An isoleucine on a loop just past a short strand lies at the centre of this site, with both helices of the starting binder resting against it. The target is a YggU family protein from Dothideomycetes, possibly a single domain of it, and the binder is a 76-residue minibinder. Every structure and binding effect here is predicted by computation, not measured.

Target sequence: MASTTAAIRFMIGKGTKQGQGSIHIACHVRPGGSSKREGITAVTAESIELCVAAQAKEGEANKAVRELIAEVLNVPKSNVEIAKGMKSRDKTVVVRSMPAAKDADEHVEKARNALQNAVAR

Starting binder, the initial lead: SFSAAELEAMIRRLLARERFLLKQYRHAFQRLRAAERSGASSSEIRRLRRESSRLQSMIIMIQKRIERLYDALAAQ

The predicted pose of the binder on its target:
């Protein structure tokens, strides 16, 4: 059965300043890995697979996920938040302040390419 | 209730419409920004803002519907 779920979507959300949108990234997170193995492990149609070294405590993993995504996408950490899945391995990460004057597909493709280029082996 | 295949087809149709509306929104907002740079009248700028806002509302509605369908699909 084919899936139509997209790992990366451009969204115009409630409370978003007019002219701005956000990128929503469906992530599957494996906490507790070594620091040498932290990173993006795969980019699939349905999810971005991550490994973080952070402790099992949810706050540590969430911080590590935000920092990793911010670094890979080269955006300020303050623009990155966990919108869903704070206590789950399946998290929705939101990157705010994306100009709506640019093509939504360009935002998604730029993010996908950055994540794909960051895949650790 | 809908099957997984029916939900996937519905999602594909809504994603196509979402993409179309996002393109229209981008163009509407570019027109607004151009009018602001050129010093267009207050009434013209208000008109362009209203059109951008209308498109934004339509997009938000479509995006909510897509999310509900993804939730239904995941529950299969």

## Position 8

Up, down or flat: how does E to L at position 8 affect predicted binding?

Result: Flat, so the lead stands. In the binder's first helix, E8 packs on the target's T4, whereas leucine only grazes it. This contact appears to matter little.

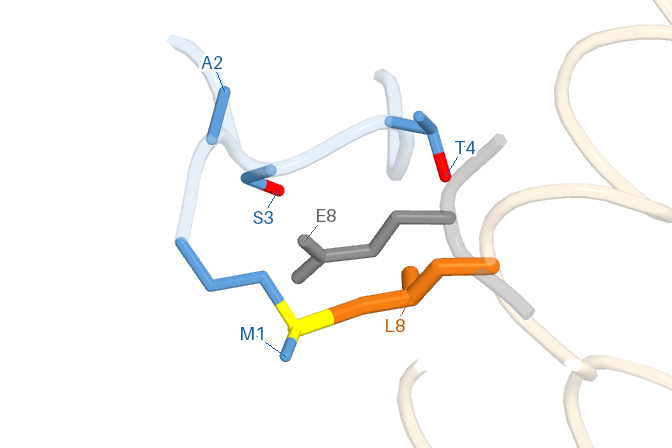
E to L at position 8 near target M1 to T4, with the old side chain gray, the new one orange and target residues blue. Throughout, dashed lines are the polar contacts of just the one model drawn; the text follows the consensus of the predictions, so the two can differ.

## Position 70

If built, would a variant with Y to H at position 70 be expected to beat the current lead?

Result: Probably not; they would be even. Histidine, in the second helix, keeps tyrosine's hydrogen bond to the target's T4 backbone but loses the packing on T4 and T5. New contacts from binder I11 and I60 may compensate.

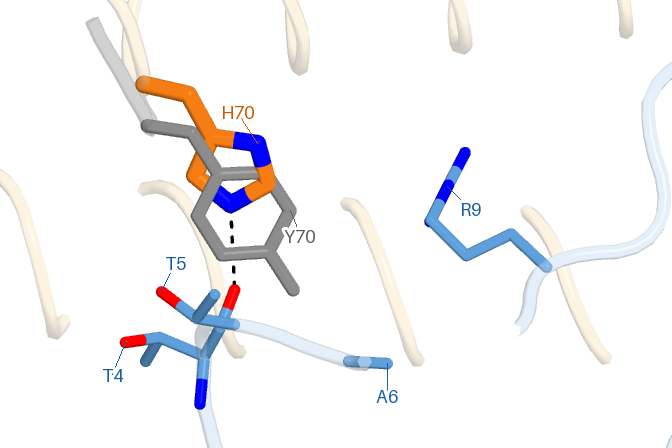
Y to H at position 70, with target T4, T5, A6 and R9.

## Positions 56 and 59

How does a variant with Q to R at position 56 and I to V at position 59 fare in the predictions?

Result: It fares better and becomes the current lead. Both second-helix positions still pack on the target's I12. The longer arginine also packs on target Q18 and hydrogen-bonds to T16 and its backbone. These additions plausibly help, but the mutations arrive together, so neither can claim the credit.

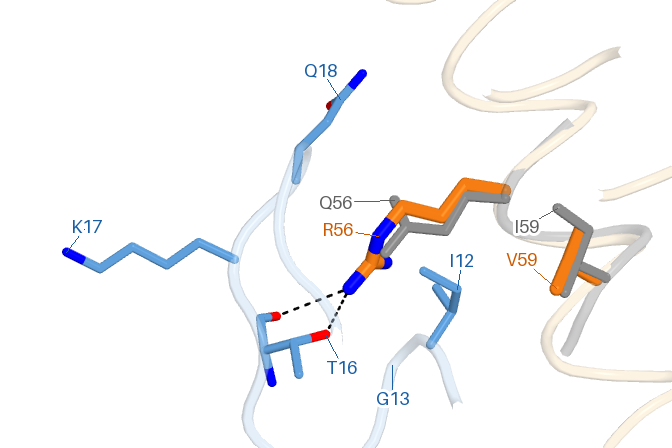
Q to R at position 56 and I to V at position 59, with target I12, G13 and T16 to Q18.

## Position 64

Which way does predicted binding move with K to E at position 64?

Result: Neither way, and lysine stays. Although K64 starts out near the target's similarly charged K14, it has no steady contact in the current lead. Glutamate finds none either.

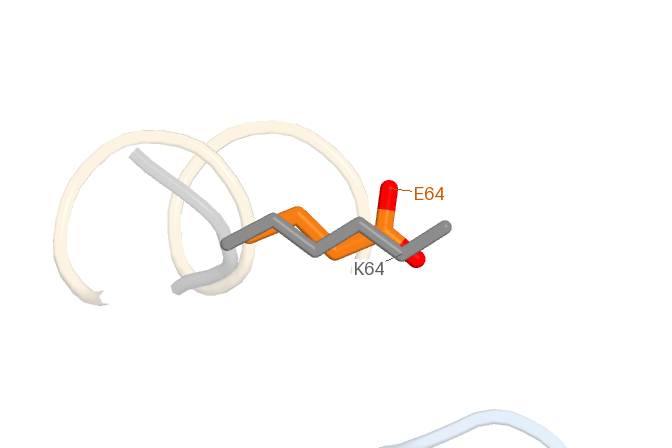
K to E at position 64, with no target residue near enough to draw.

## Position 30

Is Q to R at position 30 expected to enhance or reduce affinity?

Result: It is expected to enhance it, and this variant takes the lead. Arginine keeps glutamine's hydrogen bond from the first helix to the target's A101 backbone and adds packing on that residue. Its longer chain probably lets it do both jobs.

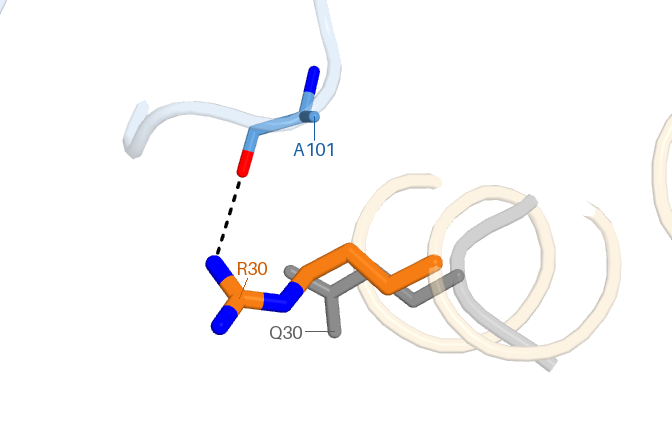
Q to R at position 30, with target A101.

## Positions 26 and 61

Is binding predicted to improve with R to S at position 26 and M to A at position 61?

Result: No, it is about the same, and neither is kept. Serine gives up arginine's packing on target A101, K102 and D103, while position 61 has no steady contact either way. New contacts, including a salt bridge from binder R30 to target D103, may offset the loss.

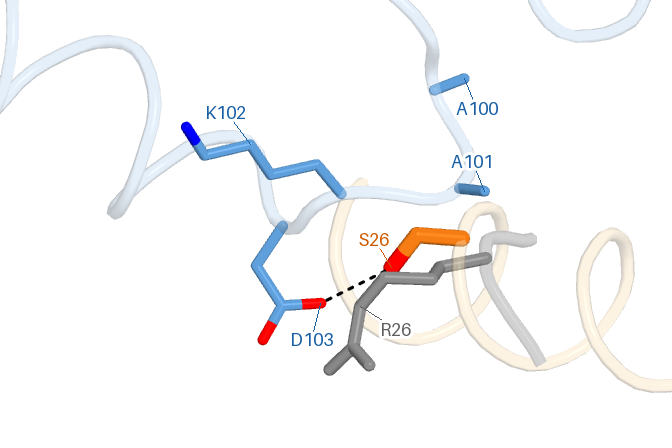
R to S at position 26, with target A100 to D103.

## Position 15

Does L to Y at position 15 send predicted binding up, down or nowhere?

Result: Down, sharply, so leucine stays. L15, in the first helix, only brushes the target's R9, while tyrosine packs on it and hydrogen-bonds to it. These gains do not explain the drop, though a bulky ring may crowd R9.

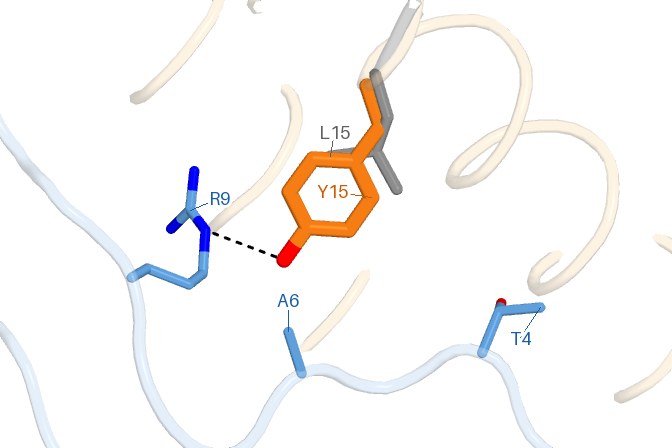
L to Y at position 15, with target T4, A6 and R9.

## Position 12

Would a binder with R to Q at position 12 be expected to outdo the current lead?

Result: Probably not; they would tie. The binder's R12 no longer holds its starting contact with target T4, and glutamine has no steady partner either. Binder E67 loses its packing on target M11 at no evident cost.

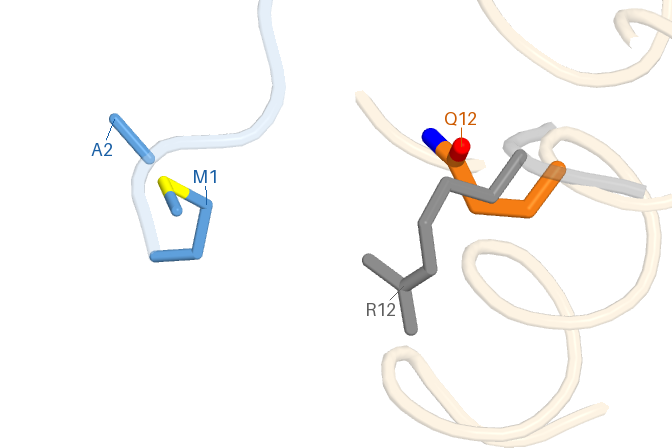
R to Q at position 12, with target M1 and A2.

## Position 70 again

How does Y to F at position 70 compare with the current lead in predicted binding?

Result: It fares about equally and is set aside. Tyrosine now only skims target A6 and R9, whereas phenylalanine, lacking the hydroxyl, packs on T4, T5 and R9. As with histidine, changing these contacts seems to count for little.

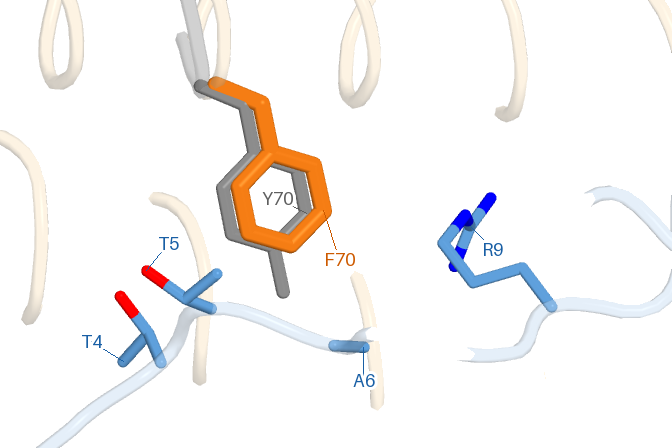
Y to F at position 70, with target T4, T5, A6 and R9.

## Position 18

In which direction does E to K at position 18 shift predicted binding?

Result: Downward, so glutamate stays. The binder's E18, in the first helix, forms a salt bridge with the target's R9. Lysine trades this for a hydrogen bond to the target's F10 backbone, which binder Q63 stops bonding to. Losing the charge pair and placing a positive group near R9 probably both hurt.

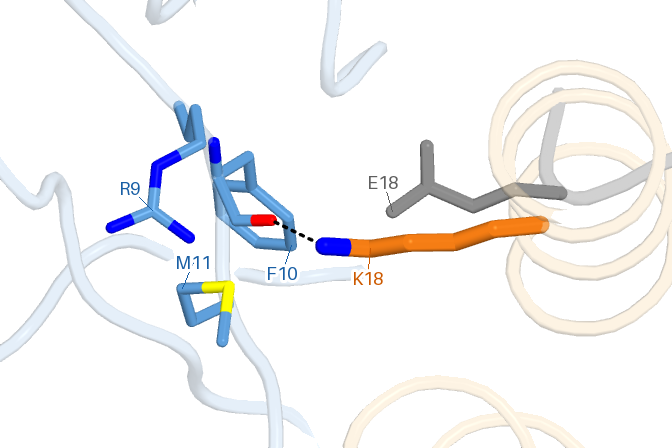
E to K at position 18, with target R9, F10 and M11.

## Position 29

Should F to R at position 29 be expected to raise or lower affinity?

Result: It is expected to lower it, and is dropped. F29, in the first helix, packs on target Q18 and G19; arginine packs on G19 and A101. Those small residues offer no countercharge, which may make a charged side chain costly here.

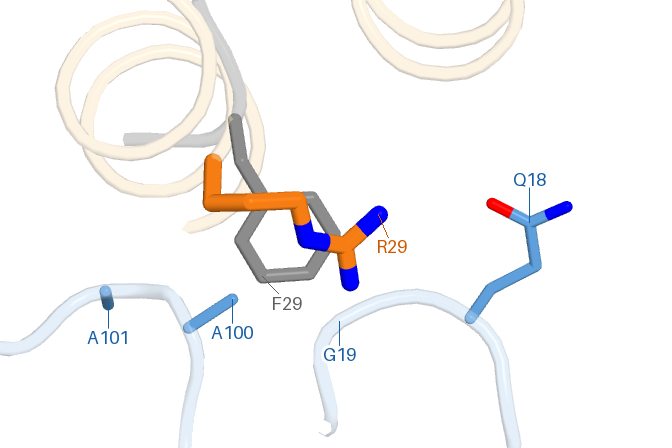
F to R at position 29, with target Q18, G19, A100 and A101.

## Position 60

Does the modelled binder hold the target better with I to M at position 60?

Result: No, about the same, and isoleucine stays. Methionine preserves the packing on target I12 and G13 and extends to K14. Nonpolar cover for I12 seems sufficient, with no reward for the extra reach.

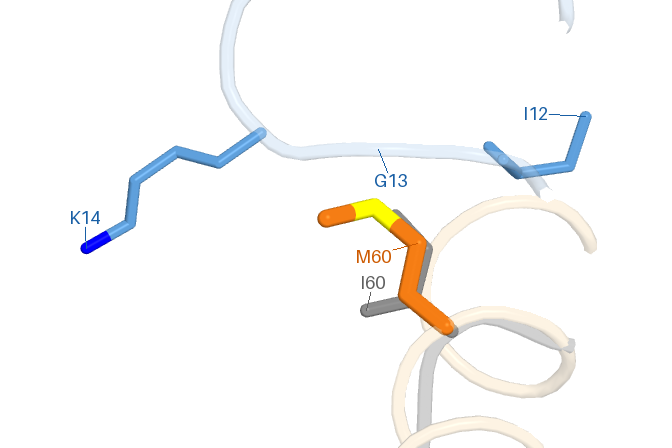
I to M at position 60, with target I12, G13 and K14.

## Position 18 again

Up, down or flat: what is predicted for E to Y at position 18?

Result: Down, steeply, leaving the lead unchanged. Like lysine, tyrosine swaps the salt bridge with target R9 for a bond to the F10 backbone, and binder Q63 loses its own bond there. Binder Y25 and R56 also lose packing on target A100 and I12, respectively. Since a neutral residue hurts too, repulsion cannot be the whole story; the acid itself appears valuable.

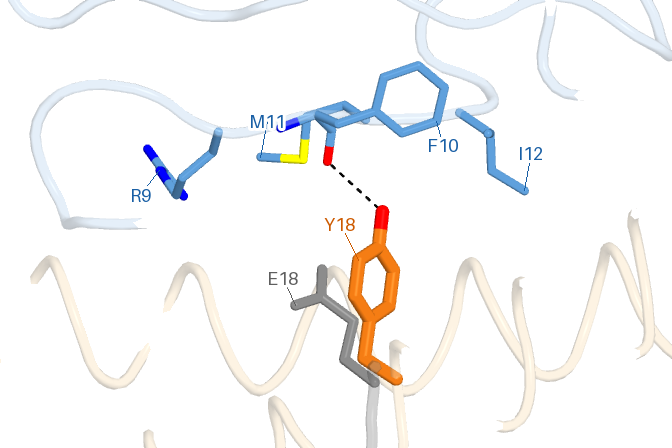
E to Y at position 18, with target R9 to I12.

## Position 63

If made, would a variant with Q to V at position 63 be expected to surpass the current lead?

Result: Probably not; it would fall far short. From the second helix, Q63 hydrogen-bonds to the backbone of target F10 and I12 and packs on M11. Valine is short, cannot form those bonds and scarcely reaches M11 or I12. This stretch of backbone seems to need a polar partner.

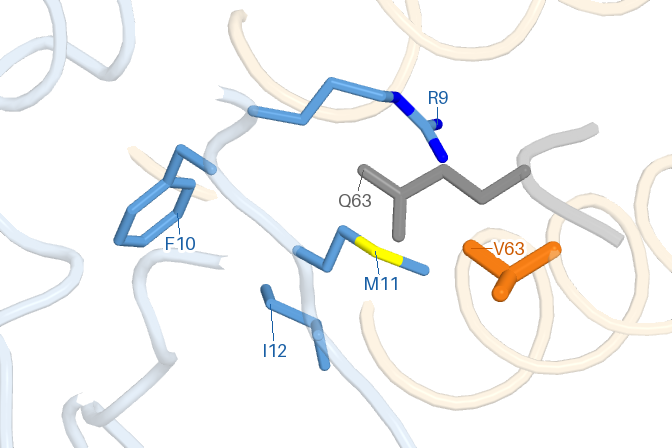
Q to V at position 63, with target R9 to I12.

## Positions 49 and 63

How does a variant with R to N at position 49 and Q to S at position 63 fare in the predictions?

Result: It fares worse, and neither is kept. Asparagine gains a hydrogen bond to target Q18, which arginine hardly touches. Serine, though polar, loses both of glutamine's backbone bonds, presumably for lack of reach. That fits the valine result, although this pair cannot separate the two effects.

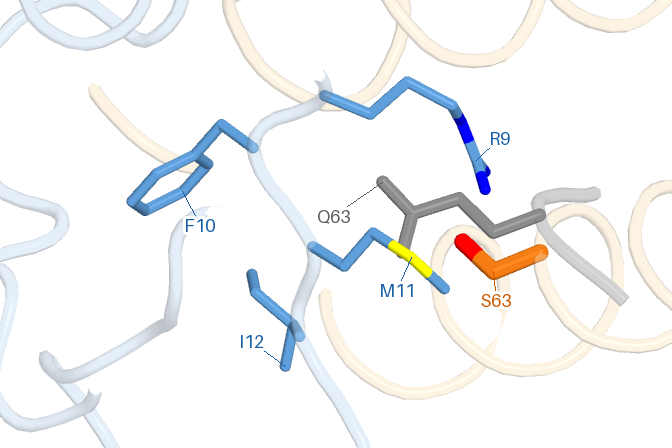
Q to S at position 63, with target R9 to I12.

## Position 56

Which direction does predicted binding take with R to E at position 56?

Result: Downward, so arginine stays. Glutamate still packs on target I12 but loses the packing on Q18 and the hydrogen bond to the T16 backbone. A carboxylate cannot donate to a backbone carbonyl, which suggests this loop prefers a long hydrogen-bond donor.

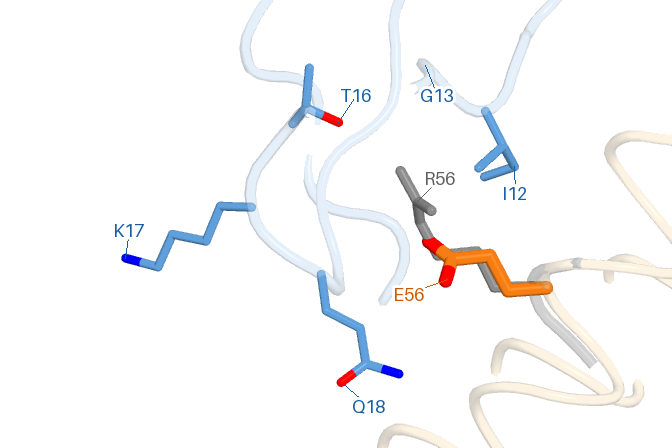
R to E at position 56, with target I12, G13 and T16 to Q18.

## Position 29 again

Is F to I at position 29 expected to strengthen or weaken binding?

Result: It is expected to strengthen it, and this variant becomes the current lead. Packing shifts from target Q18 and G19 to G19 and A101, and binder R26 gains a salt bridge with target D103. Arginine at position 29 touches the same pair yet does worse, so the likely advantage is a compact, nonpolar side chain.

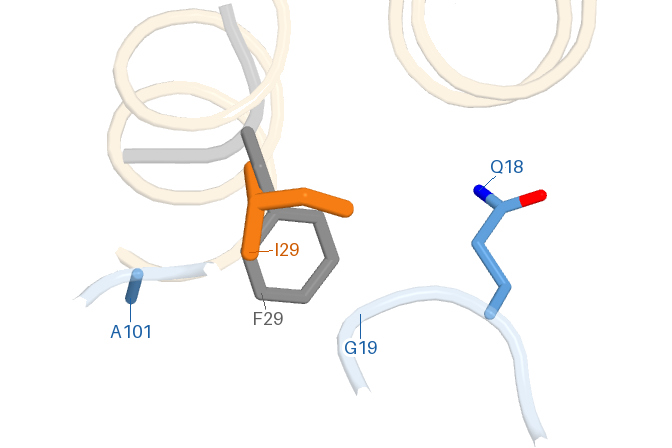
F to I at position 29, with target Q18, G19 and A101.

## Position 60 again

Is the target predicted to be bound better with I to V at position 60?

Result: No, about the same, so the lead holds. Valine is one carbon smaller but still packs on target I12. Together with methionine, this suggests some freedom in nonpolar size.

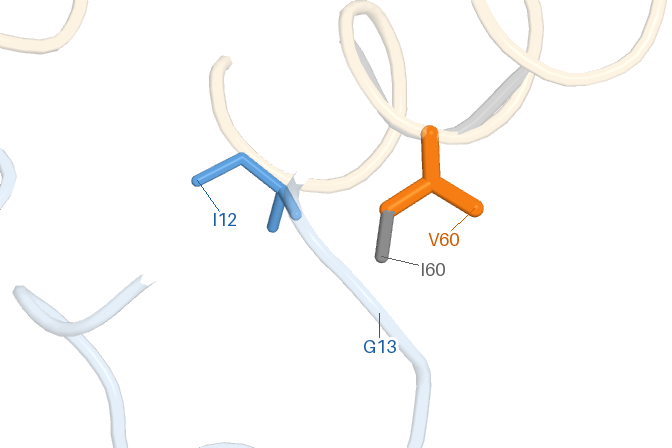
I to V at position 60, with target I12 and G13.

## Positions 22 and 63

Does predicted binding go up, go down or stay flat with L to H at position 22 and Q to L at position 63?

Result: It goes far down, and both are discarded. The binder adopts a different pose, losing L22's packing on target F10 and Q63's backbone bonds. Histidine lands on target T41, and leucine on target R30 and T41. Removing a nonpolar contact and a polar anchor together may unseat the binder, but the blame cannot be divided.

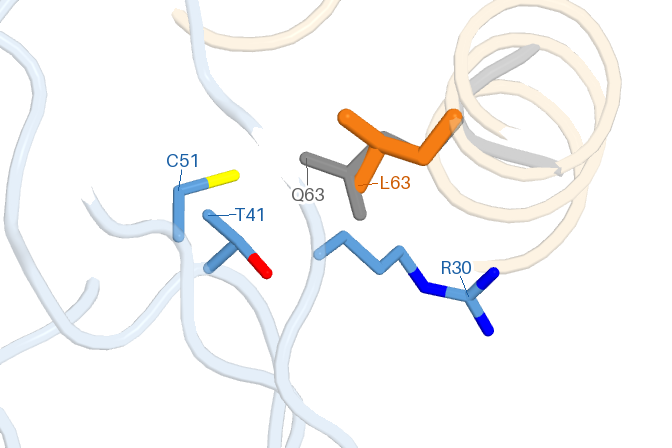
Q to L at position 63, with the old binder laid onto the new pose and target R30, T41 and C51 drawn.

## What the target wants

The best design carries F to I at position 29, Q to R at positions 30 and 56, and I to V at position 59. It is predicted to bind far better than the start, with a confidently modelled interface.

Final binder: SFSAAELEAMIRRLLARERFLLKQYRHAIRRLRAAERSGASSSEIRRLRRESSRLRSMVIMIQKRIERLYDALAAQ

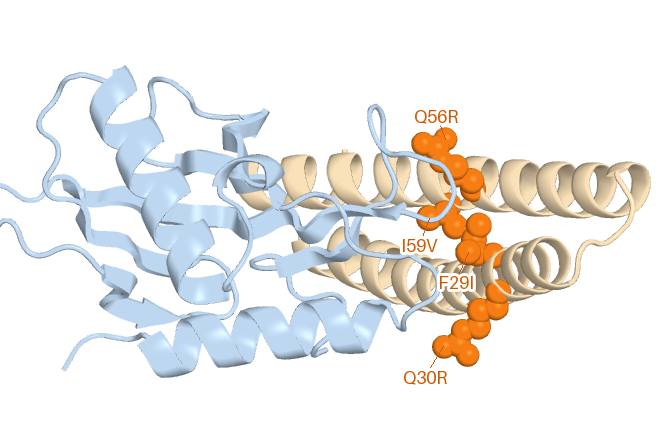
The whole final complex, with the target pale blue, the binder pale orange and side chains that differ from the start as orange spheres.

The predictions favor two polar anchors at the target's strand: glutamate at binder position 18 to pair with R9, and glutamine at 63 to reach the backbone of F10 and I12. Around them, binder L22 packs on F10, while Y25, V59 and I60 cover I12, with some latitude in size at 60.

At the target's loops, they favor arginine at binder position 56 for the T16 backbone, arginine at 30 for A101, and a compact nonpolar residue at 29 against G19 and A101. Binder positions 8, 12, 64 and 70 tolerate the substitutions tried.

They disfavor losing the acid at binder position 18, short or nonpolar residues at 63, tyrosine at 15, arginine at 29 and an acid at 56.